# A nanobody against a GCN5-related N-acetyltransferase

The binder covers a surface of loops and short helices on a GCN5-related N-acetyltransferase from Eubacteriales, where acidic side chains lie among aromatic ones. All structures and binding effects described here come from computation, not experiment.

Target sequence: MEISICKLTIELLDDWLSYFDNDAFSDNDEWCGCYCMCYHWDSELEKKRRWDCDKDCAKFNREQAINFIKSGRMQGYLAYVQGKVVGWCNSNNKKAYNNVNFNFAEEVPDNGEKIKSIVCFSVTPKYRGCGVATALLEYVCKDAKVDGFDLVEAYPFANNENHAYHGPLSMYKKYGFEFCRQIEGCMVCRKIL

Starting nanobody: QVQLVESGGGSVQAGGSLRLSCAASGSTSSIYLIGWFRQAPGKEREGVAALTKKFEVPYYANSVKGRFTVSLDNAKNTVYLQMNSLKPEDTALYYCAALRDPMFSGRFTKNYDYWGQGTQVTVSA

Co-folded model of the target and the binder:
């Protein structure tokens, strides 16, 4: 099975939307309408967001994801098999995630380094366990080095069951990430490039 | 290792007010969202209100909108639920709960990582 990785561009927006419209989290009712916006909300968008709706929130999320991709505020990588998107990795300069208030992105202080964060992997159910996430991770690290980043940072949870979309700890260990800190099962891992 | 302790429950006449408190201790920087839930006898636990910790953005169930207010005192790590214009149907055991990861929806009880013991609210006609 040949896996191709491409950095997301505006030209690939339709492929990205097709993936999230039809395939991403298709086996998970909670996340099938997320459009990977959960780590991108700022205070103004949080005010417009509704916590009590499933599918109606999907339309709002989709519209915001389009805006974020077009403006470069959401960046990442698509995995292709036979011309079809089968996976996604949400990854950008750590500073792009400054407005997301969750514990693991804020618990390790910066020392002036240029840091690339990986916040999410999504792999269509059919292709899970086929090396898609590892192919994405390898490409992110290589591209981050080319782009002058000092390190890549990731946030696996110790109890992988409900948080596997941050990437499993075993994958990061295999690819040379070192543990930095753990807070309540959330880990911060780094790879120096 | 977040601990949540509710207080402020009690009995009140219809039309009255109560303020519930949820004191958080431990690794409170790990919290993304604090929610209030309630469970009346014979009914399922239901969401009442929630507040994002960093941006302090509140959310309310339609049944309490305009009557209840959720707020945060960061210095005390305490979330309040101000309940005004109380009705007999507000009678329930009230819980606070905390959710760590914004990837999870705050409206599903199964997604919350930490729960308080609950505090009883009784509203008499």

Residues are numbered sequentially along each chain, without an antibody numbering scheme. Every edit is in the nanobody, and each mutant is built on and compared with the best design so far.

## The CDR loops and their aromatic side chains

What happens with F55Y+F104P+N111G?

Predicted affinity falls sharply. In the starting binder, Phe55 of CDR2 lies against the target's Asp42, Ser43, Glu46 and Asn99. In CDR3, Phe104 meets target Trp31, Asn162 and His163, and Asn111 hydrogen-bonds to target Glu30. The mutant cannot be placed reliably, and no single edit can be blamed.

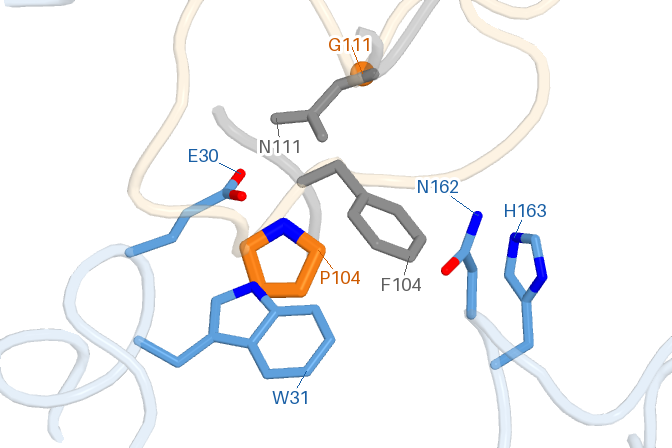
F104P and N111G laid onto the earlier pose, with old side chains gray, new ones orange, and target Glu30, Trp31, Asn162 and His163 blue. Only one of the repeated predictions is pictured each time, with dashes for its possible hydrogen bonds; a bond that most other predictions lack is treated as absent in the text.

How does F55W fare?

Predicted binding is about the same. Tryptophan covers the patch that phenylalanine did and also reaches target Asn98. Either ring seems to serve, and the starting design stays.

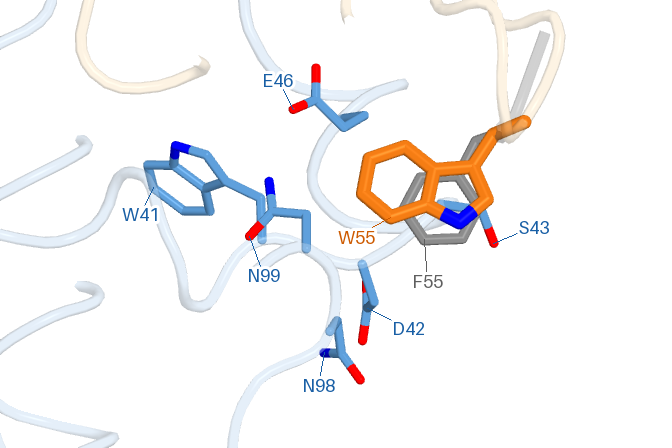
F55W beside target Asp42, Ser43, Glu46, Asn98 and Asn99.

What does F108M do in CDR3?

It leaves predicted affinity essentially unchanged and is not kept. The binder's Phe108 rests against target Glu30, whereas methionine finds no lasting partner, and binder Asp101 loses its packing with target His163. These contacts apparently contribute little here.

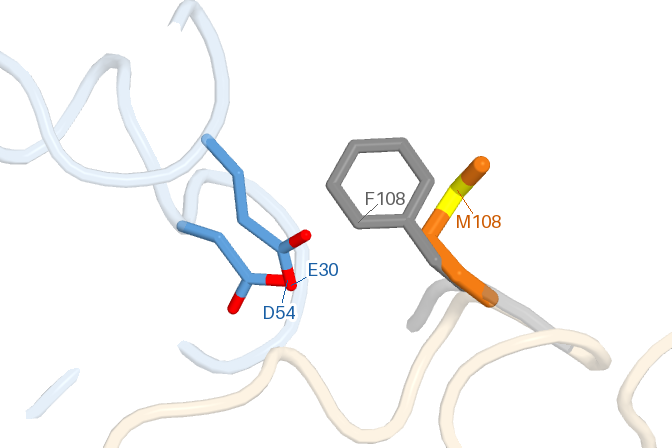
F108M with target Glu30 and Asp54.

And Y32V, in CDR1?

This mutant is predicted to bind far worse. The binder's Tyr32 hydrogen-bonds to target Arg49 and leans on target Asn101; with valine, no dependable binding geometry emerges. A short, branched side chain probably cannot replace the ring's reach or its hydroxyl.

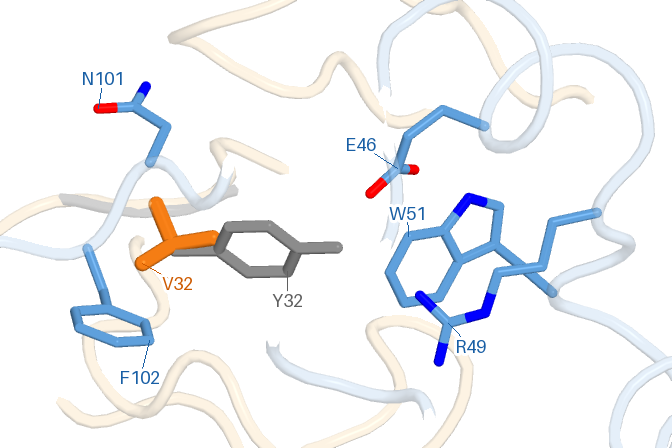
Y32V laid onto the earlier pose near target Glu46, Arg49, Trp51 and Asn101.

What about F104P alone?

It comes out ahead in the prediction and becomes the best design so far. Proline keeps contact with target Trp31 and trades Asn162 and His163 for Glu30. Nearby, binder Arg100 settles against target Phe157 and Glu184, and binder Pro102 against target Cys38, although hydrogen bonds to target Tyr39 and Trp31 disappear.

Proline restricts the backbone and may hold CDR3 in a better-fitting shape. The first mutant's fall therefore seems to involve its other edits, alone or in combination.

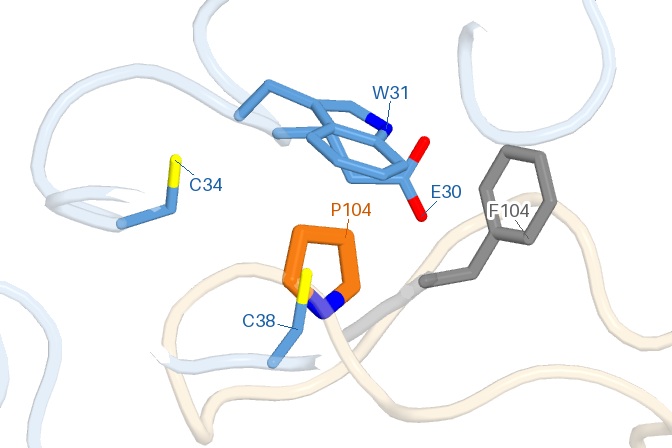
F104P with target Glu30, Trp31, Cys34 and Cys38, the old binder laid onto the new pose.

## Around the target's Glu46 and Trp51

How does S29H+Y59T+D113L compare?

It ranks far lower. The binder's Ser29 only grazes target Asn103 and Glu107, and its Asp113 only grazes target His163. Its Tyr59 does more, hydrogen-bonding to target Glu46 and lying against Trp51. The mutant's placement is too uncertain to show which edit matters.

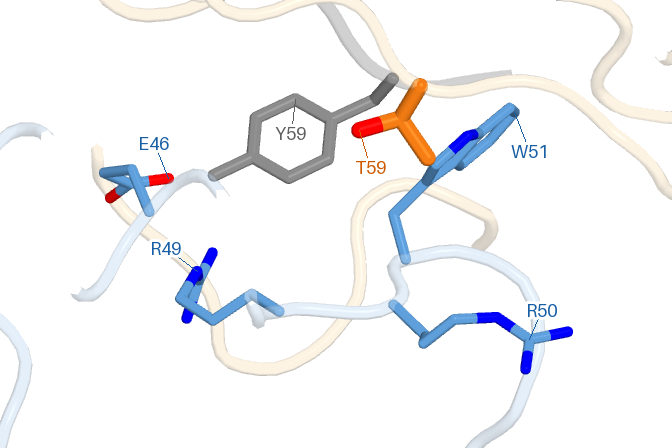
Y59T with target Glu46, Arg49, Arg50 and Trp51.

What follows from G106W in CDR3?

The edit is predicted to strengthen binding and joins F104P in the best design so far. Glycine hardly reaches the target, while tryptophan presses against target Trp51. Binder Tyr32 now meets that ring too, and framework Lys65 gains a salt bridge to target Asp52, though binder Thr109 loses its hydrogen bond to target Glu30. The large side chain plausibly fills vacant space beside a hydrophobic ring.

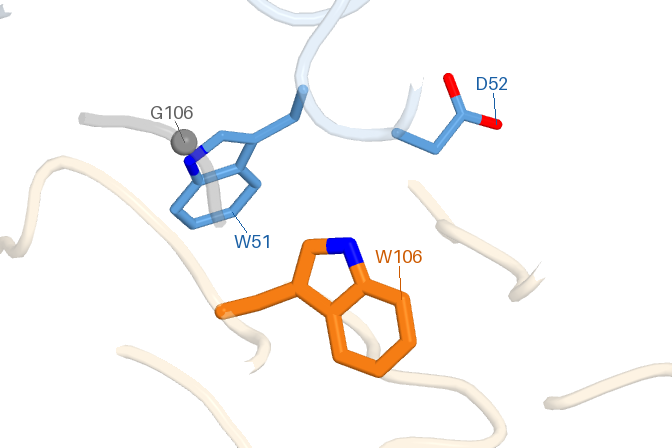
G106W beside target Trp51 and Asp52, the old binder laid onto the new pose.

## CDR2 and its neighbors

What is the effect of K54L?

Predicted affinity falls. The binder's Lys54 forms a salt bridge with target Glu106 and a hydrogen bond to the backbone of target Val100. Leucine can make neither and rests against target Phe102 instead. Binder Tyr32 also loses hold of target Arg49, Trp51 and Asn101. A long, positive side chain appears to suit this polar spot better than a hydrophobic one.

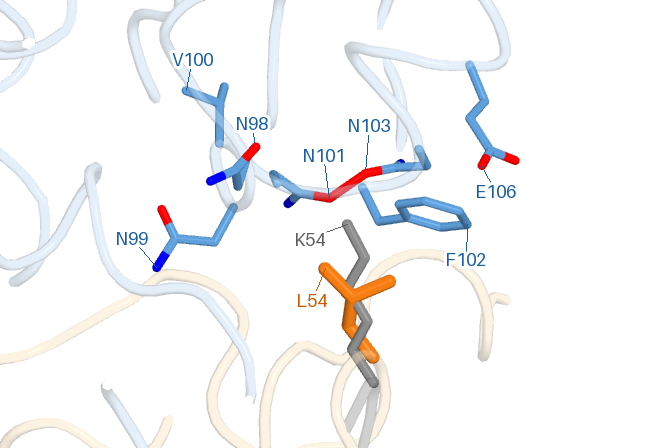
K54L with target Val100, Asn101, Phe102, Asn103 and Glu106.

Does T52S make a difference?

This mutant is predicted to bind worse. The binder's Thr52 only brushes target Glu46 and Asn101, and serine has no persistent contact, so direct interactions explain little. Binder Tyr32 again lets go of target Arg49, Trp51 and Asn101, suggesting that threonine's methyl group helps support the neighboring loop.

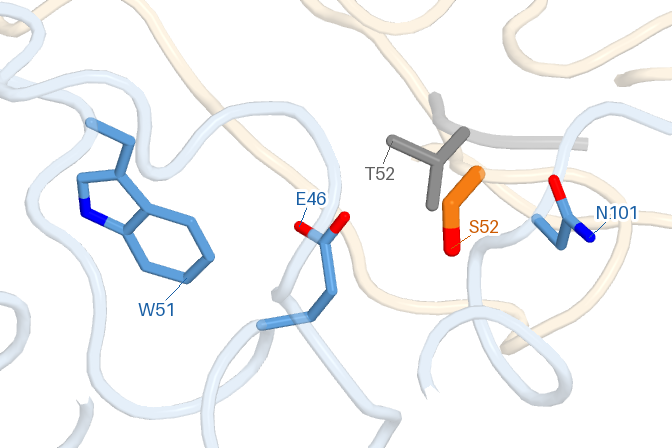
T52S near target Glu46, Trp51 and Asn101.

Where does K54H+W106M+N111H land?

It comes out far behind in the prediction. Binder His54, shorter than lysine and mostly uncharged, loses the links to target Val100 and Glu106. Binder Met106 still meets target Trp51, and His111 still hydrogen-bonds to target Glu30, but Tyr32 and Leu33 come away from Trp51. Losing lysine is a plausible cause given K54L, though the edits are not separated.

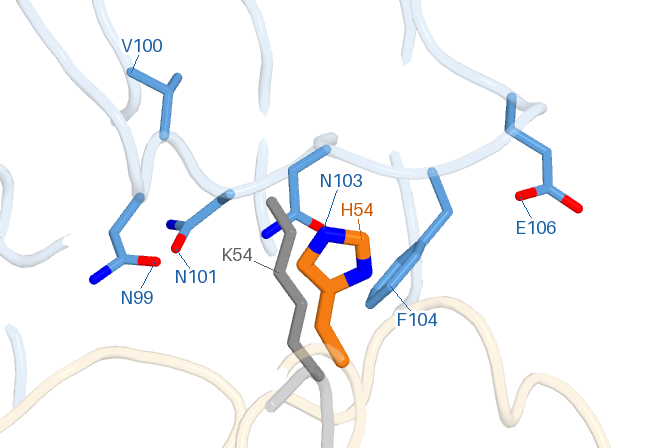
K54H with target Val100, Asn101, Asn103 and Glu106.

What comes of F55W+R100Y+M103A?

Predicted affinity rises, and these edits join F104P and G106W in the best design so far. Binder Trp55 covers the same target residues as phenylalanine. In CDR3, Tyr100 stays against target Glu184 but lacks arginine's hydrogen bond to that residue's backbone and its contact with Phe157. Binder Ala103 gives up methionine's packing with target Trp31 and the backbone hydrogen bond to target Arg49.

The new contacts arise in CDR1, where Tyr32 engages target Glu46 and the Ser30 backbone hydrogen-bonds to target Asn103. F55W alone was neutral in the starting design, so the CDR3 edits may help the binder settle, but none can be credited individually.

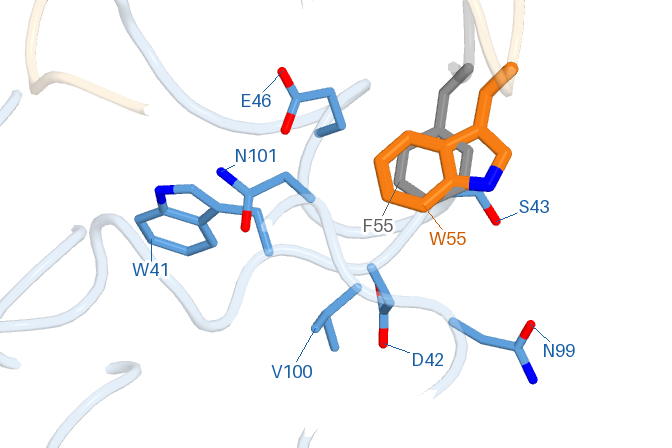
F55W against target Asp42, Ser43, Glu46, Val100 and Asn101.

## The target's Glu184 and the Glu46 helix

What does Y114N change at the end of CDR3?

The mutant ranks about level and is not carried forward. The binder's Tyr114 lies against target Glu184 and hydrogen-bonds to it, while the shorter asparagine scarcely reaches it. The salt bridge to target Asp52 also passes from binder Arg107 to Lys65. The tyrosine seems dispensable, perhaps because other binder residues also meet Glu184.

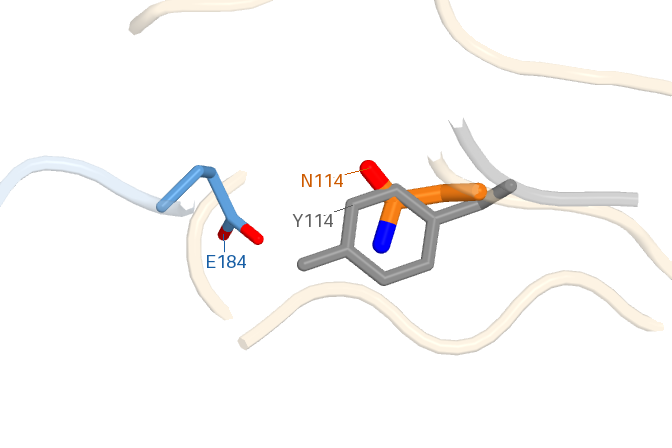
Y114N beside target Glu184.

How does Y59Q turn out in CDR2?

It is predicted to weaken binding. The binder's Tyr59 both packs and hydrogen-bonds with target Glu46 and Trp51. Glutamine keeps a hydrogen bond to Glu46 but leaves Trp51 for target Arg50. Meanwhile, binder Tyr32 loses its contacts with target Glu46 and Arg49, a disturbance that may account for the drop.

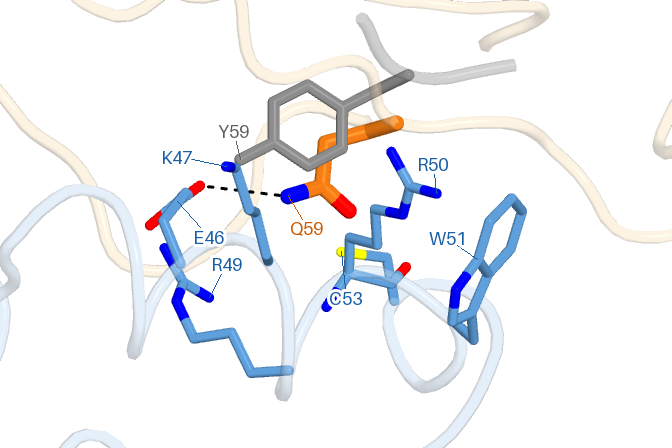
Y59Q with target Glu46, Arg49, Arg50 and Trp51.

And Y59T by itself?

Predicted binding hardly moves, and the best design so far stays. Threonine makes no sustained contact with the target, and binder Arg107 loses its salt bridge to target Asp52, but Tyr32 keeps its partners. Tyr59's own contacts thus look expendable, and glutamine's cost more likely lies in unsettling its surroundings. The earlier fall with S29H+Y59T+D113L probably involved the other edits.

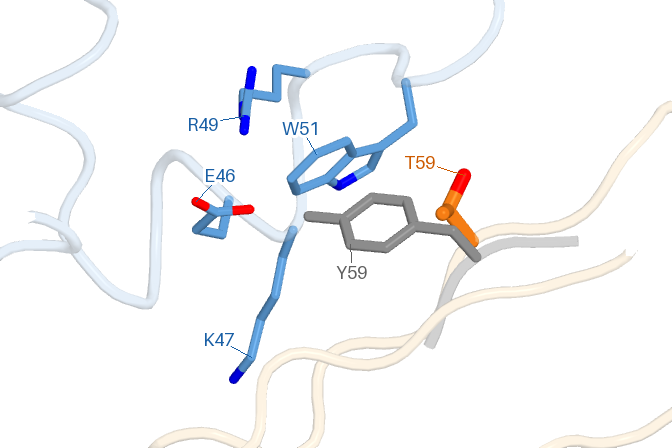
Y59T near target Glu46, Lys47, Arg49 and Trp51.

What results from S27N+K54T+Y100K?

Predicted affinity drops steeply. Asn27 in CDR1 keeps serine's hydrogen bond to target Glu184, and binder Lys100 replaces tyrosine's packing there with a hydrogen bond to the target backbone. Binder Thr54 loses lysine's links to target Val100, Asn103 and Glu106, and Tyr32 loses contacts with target Glu46 and Arg49. Removing Lys54 is again a suspect, though not isolated.

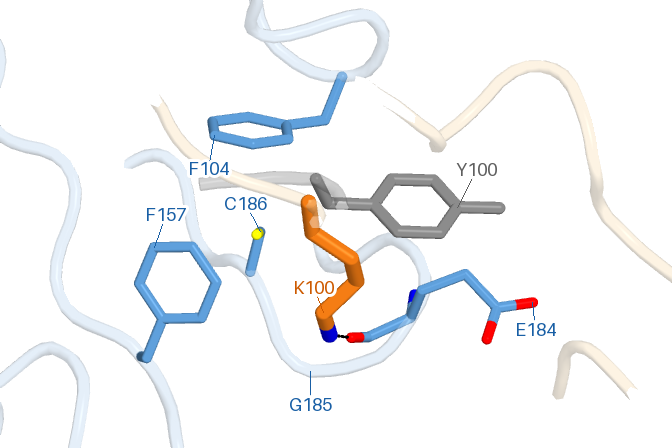
Y100K with target Phe104, Phe157 and Glu184.

How does W55Y+Y100L+W106L fare?

It is predicted to bind worse. Binder Tyr55 covers most of tryptophan's patch but misses target Asn101. Binder Leu100 still meets target Glu184, and Leu106 touches target Arg49 as well as Trp51. Elsewhere, the binder's Ser30, Tyr32 and Lys54 lose contacts with target Asn103, Asn101 and Val100, respectively. The smaller side chains may together loosen the fit along that target loop.

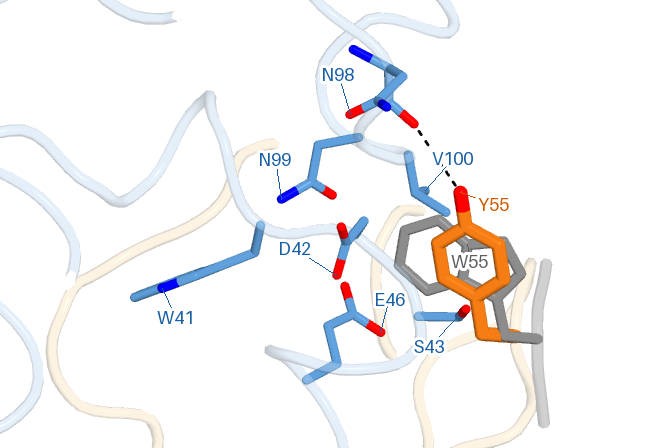
W55Y against target Asp42, Ser43, Glu46 and Val100.

## The whole interface

The best design overall carries F55W+R100Y+M103A+F104P+G106W. It is predicted to bind far better than the start, with a confidently modelled interface.

Final nanobody: QVQLVESGGGSVQAGGSLRLSCAASGSTSSIYLIGWFRQAPGKEREGVAALTKKWEVPYYANSVKGRFTVSLDNAKNTVYLQMNSLKPEDTALYYCAALYDPAPSWRFTKNYDYWGQGTQVTVSA

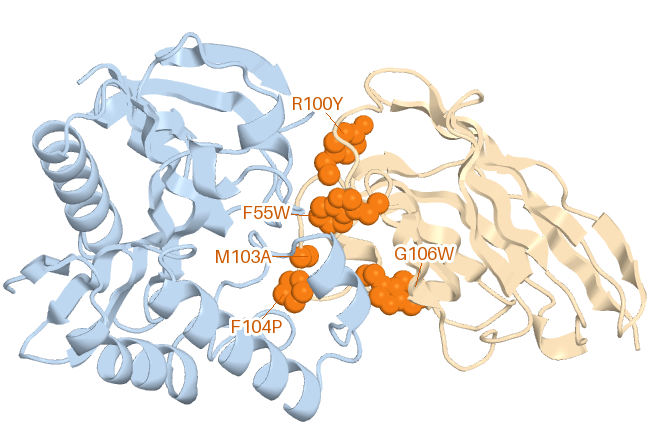
The final complex, with the target pale blue, the binder pale orange and the side chains that differ from the start as orange spheres.

What does this target want from a binder?

The predictions favor tyrosine at binder position 32, among target Glu46, Arg49, Trp51 and Asn101, and lysine at 54, reaching target Glu106 and the Val100 backbone. Threonine at 52 appears to support this arrangement. Position 55 suits phenylalanine or tryptophan over target Asp42, Ser43 and Glu46.

In CDR3, they favor proline at 104 beside target Trp31 and tryptophan at 106 against target Trp51. Binder Tyr100 and Ala103 are supported only as part of a combination, while Asp101, hydrogen-bonded to target His163 and His166, is untested. Binder positions 108 and 114 tolerate the replacements tried, and 59 accepts threonine but not glutamine.

The changes to avoid are shrinking Tyr32, removing Lys54's charge and reach, and trimming Thr52. Every lower-ranked mutant whose contacts can be read loses some made by Tyr32, so the predictions favor leaving that side chain firmly seated.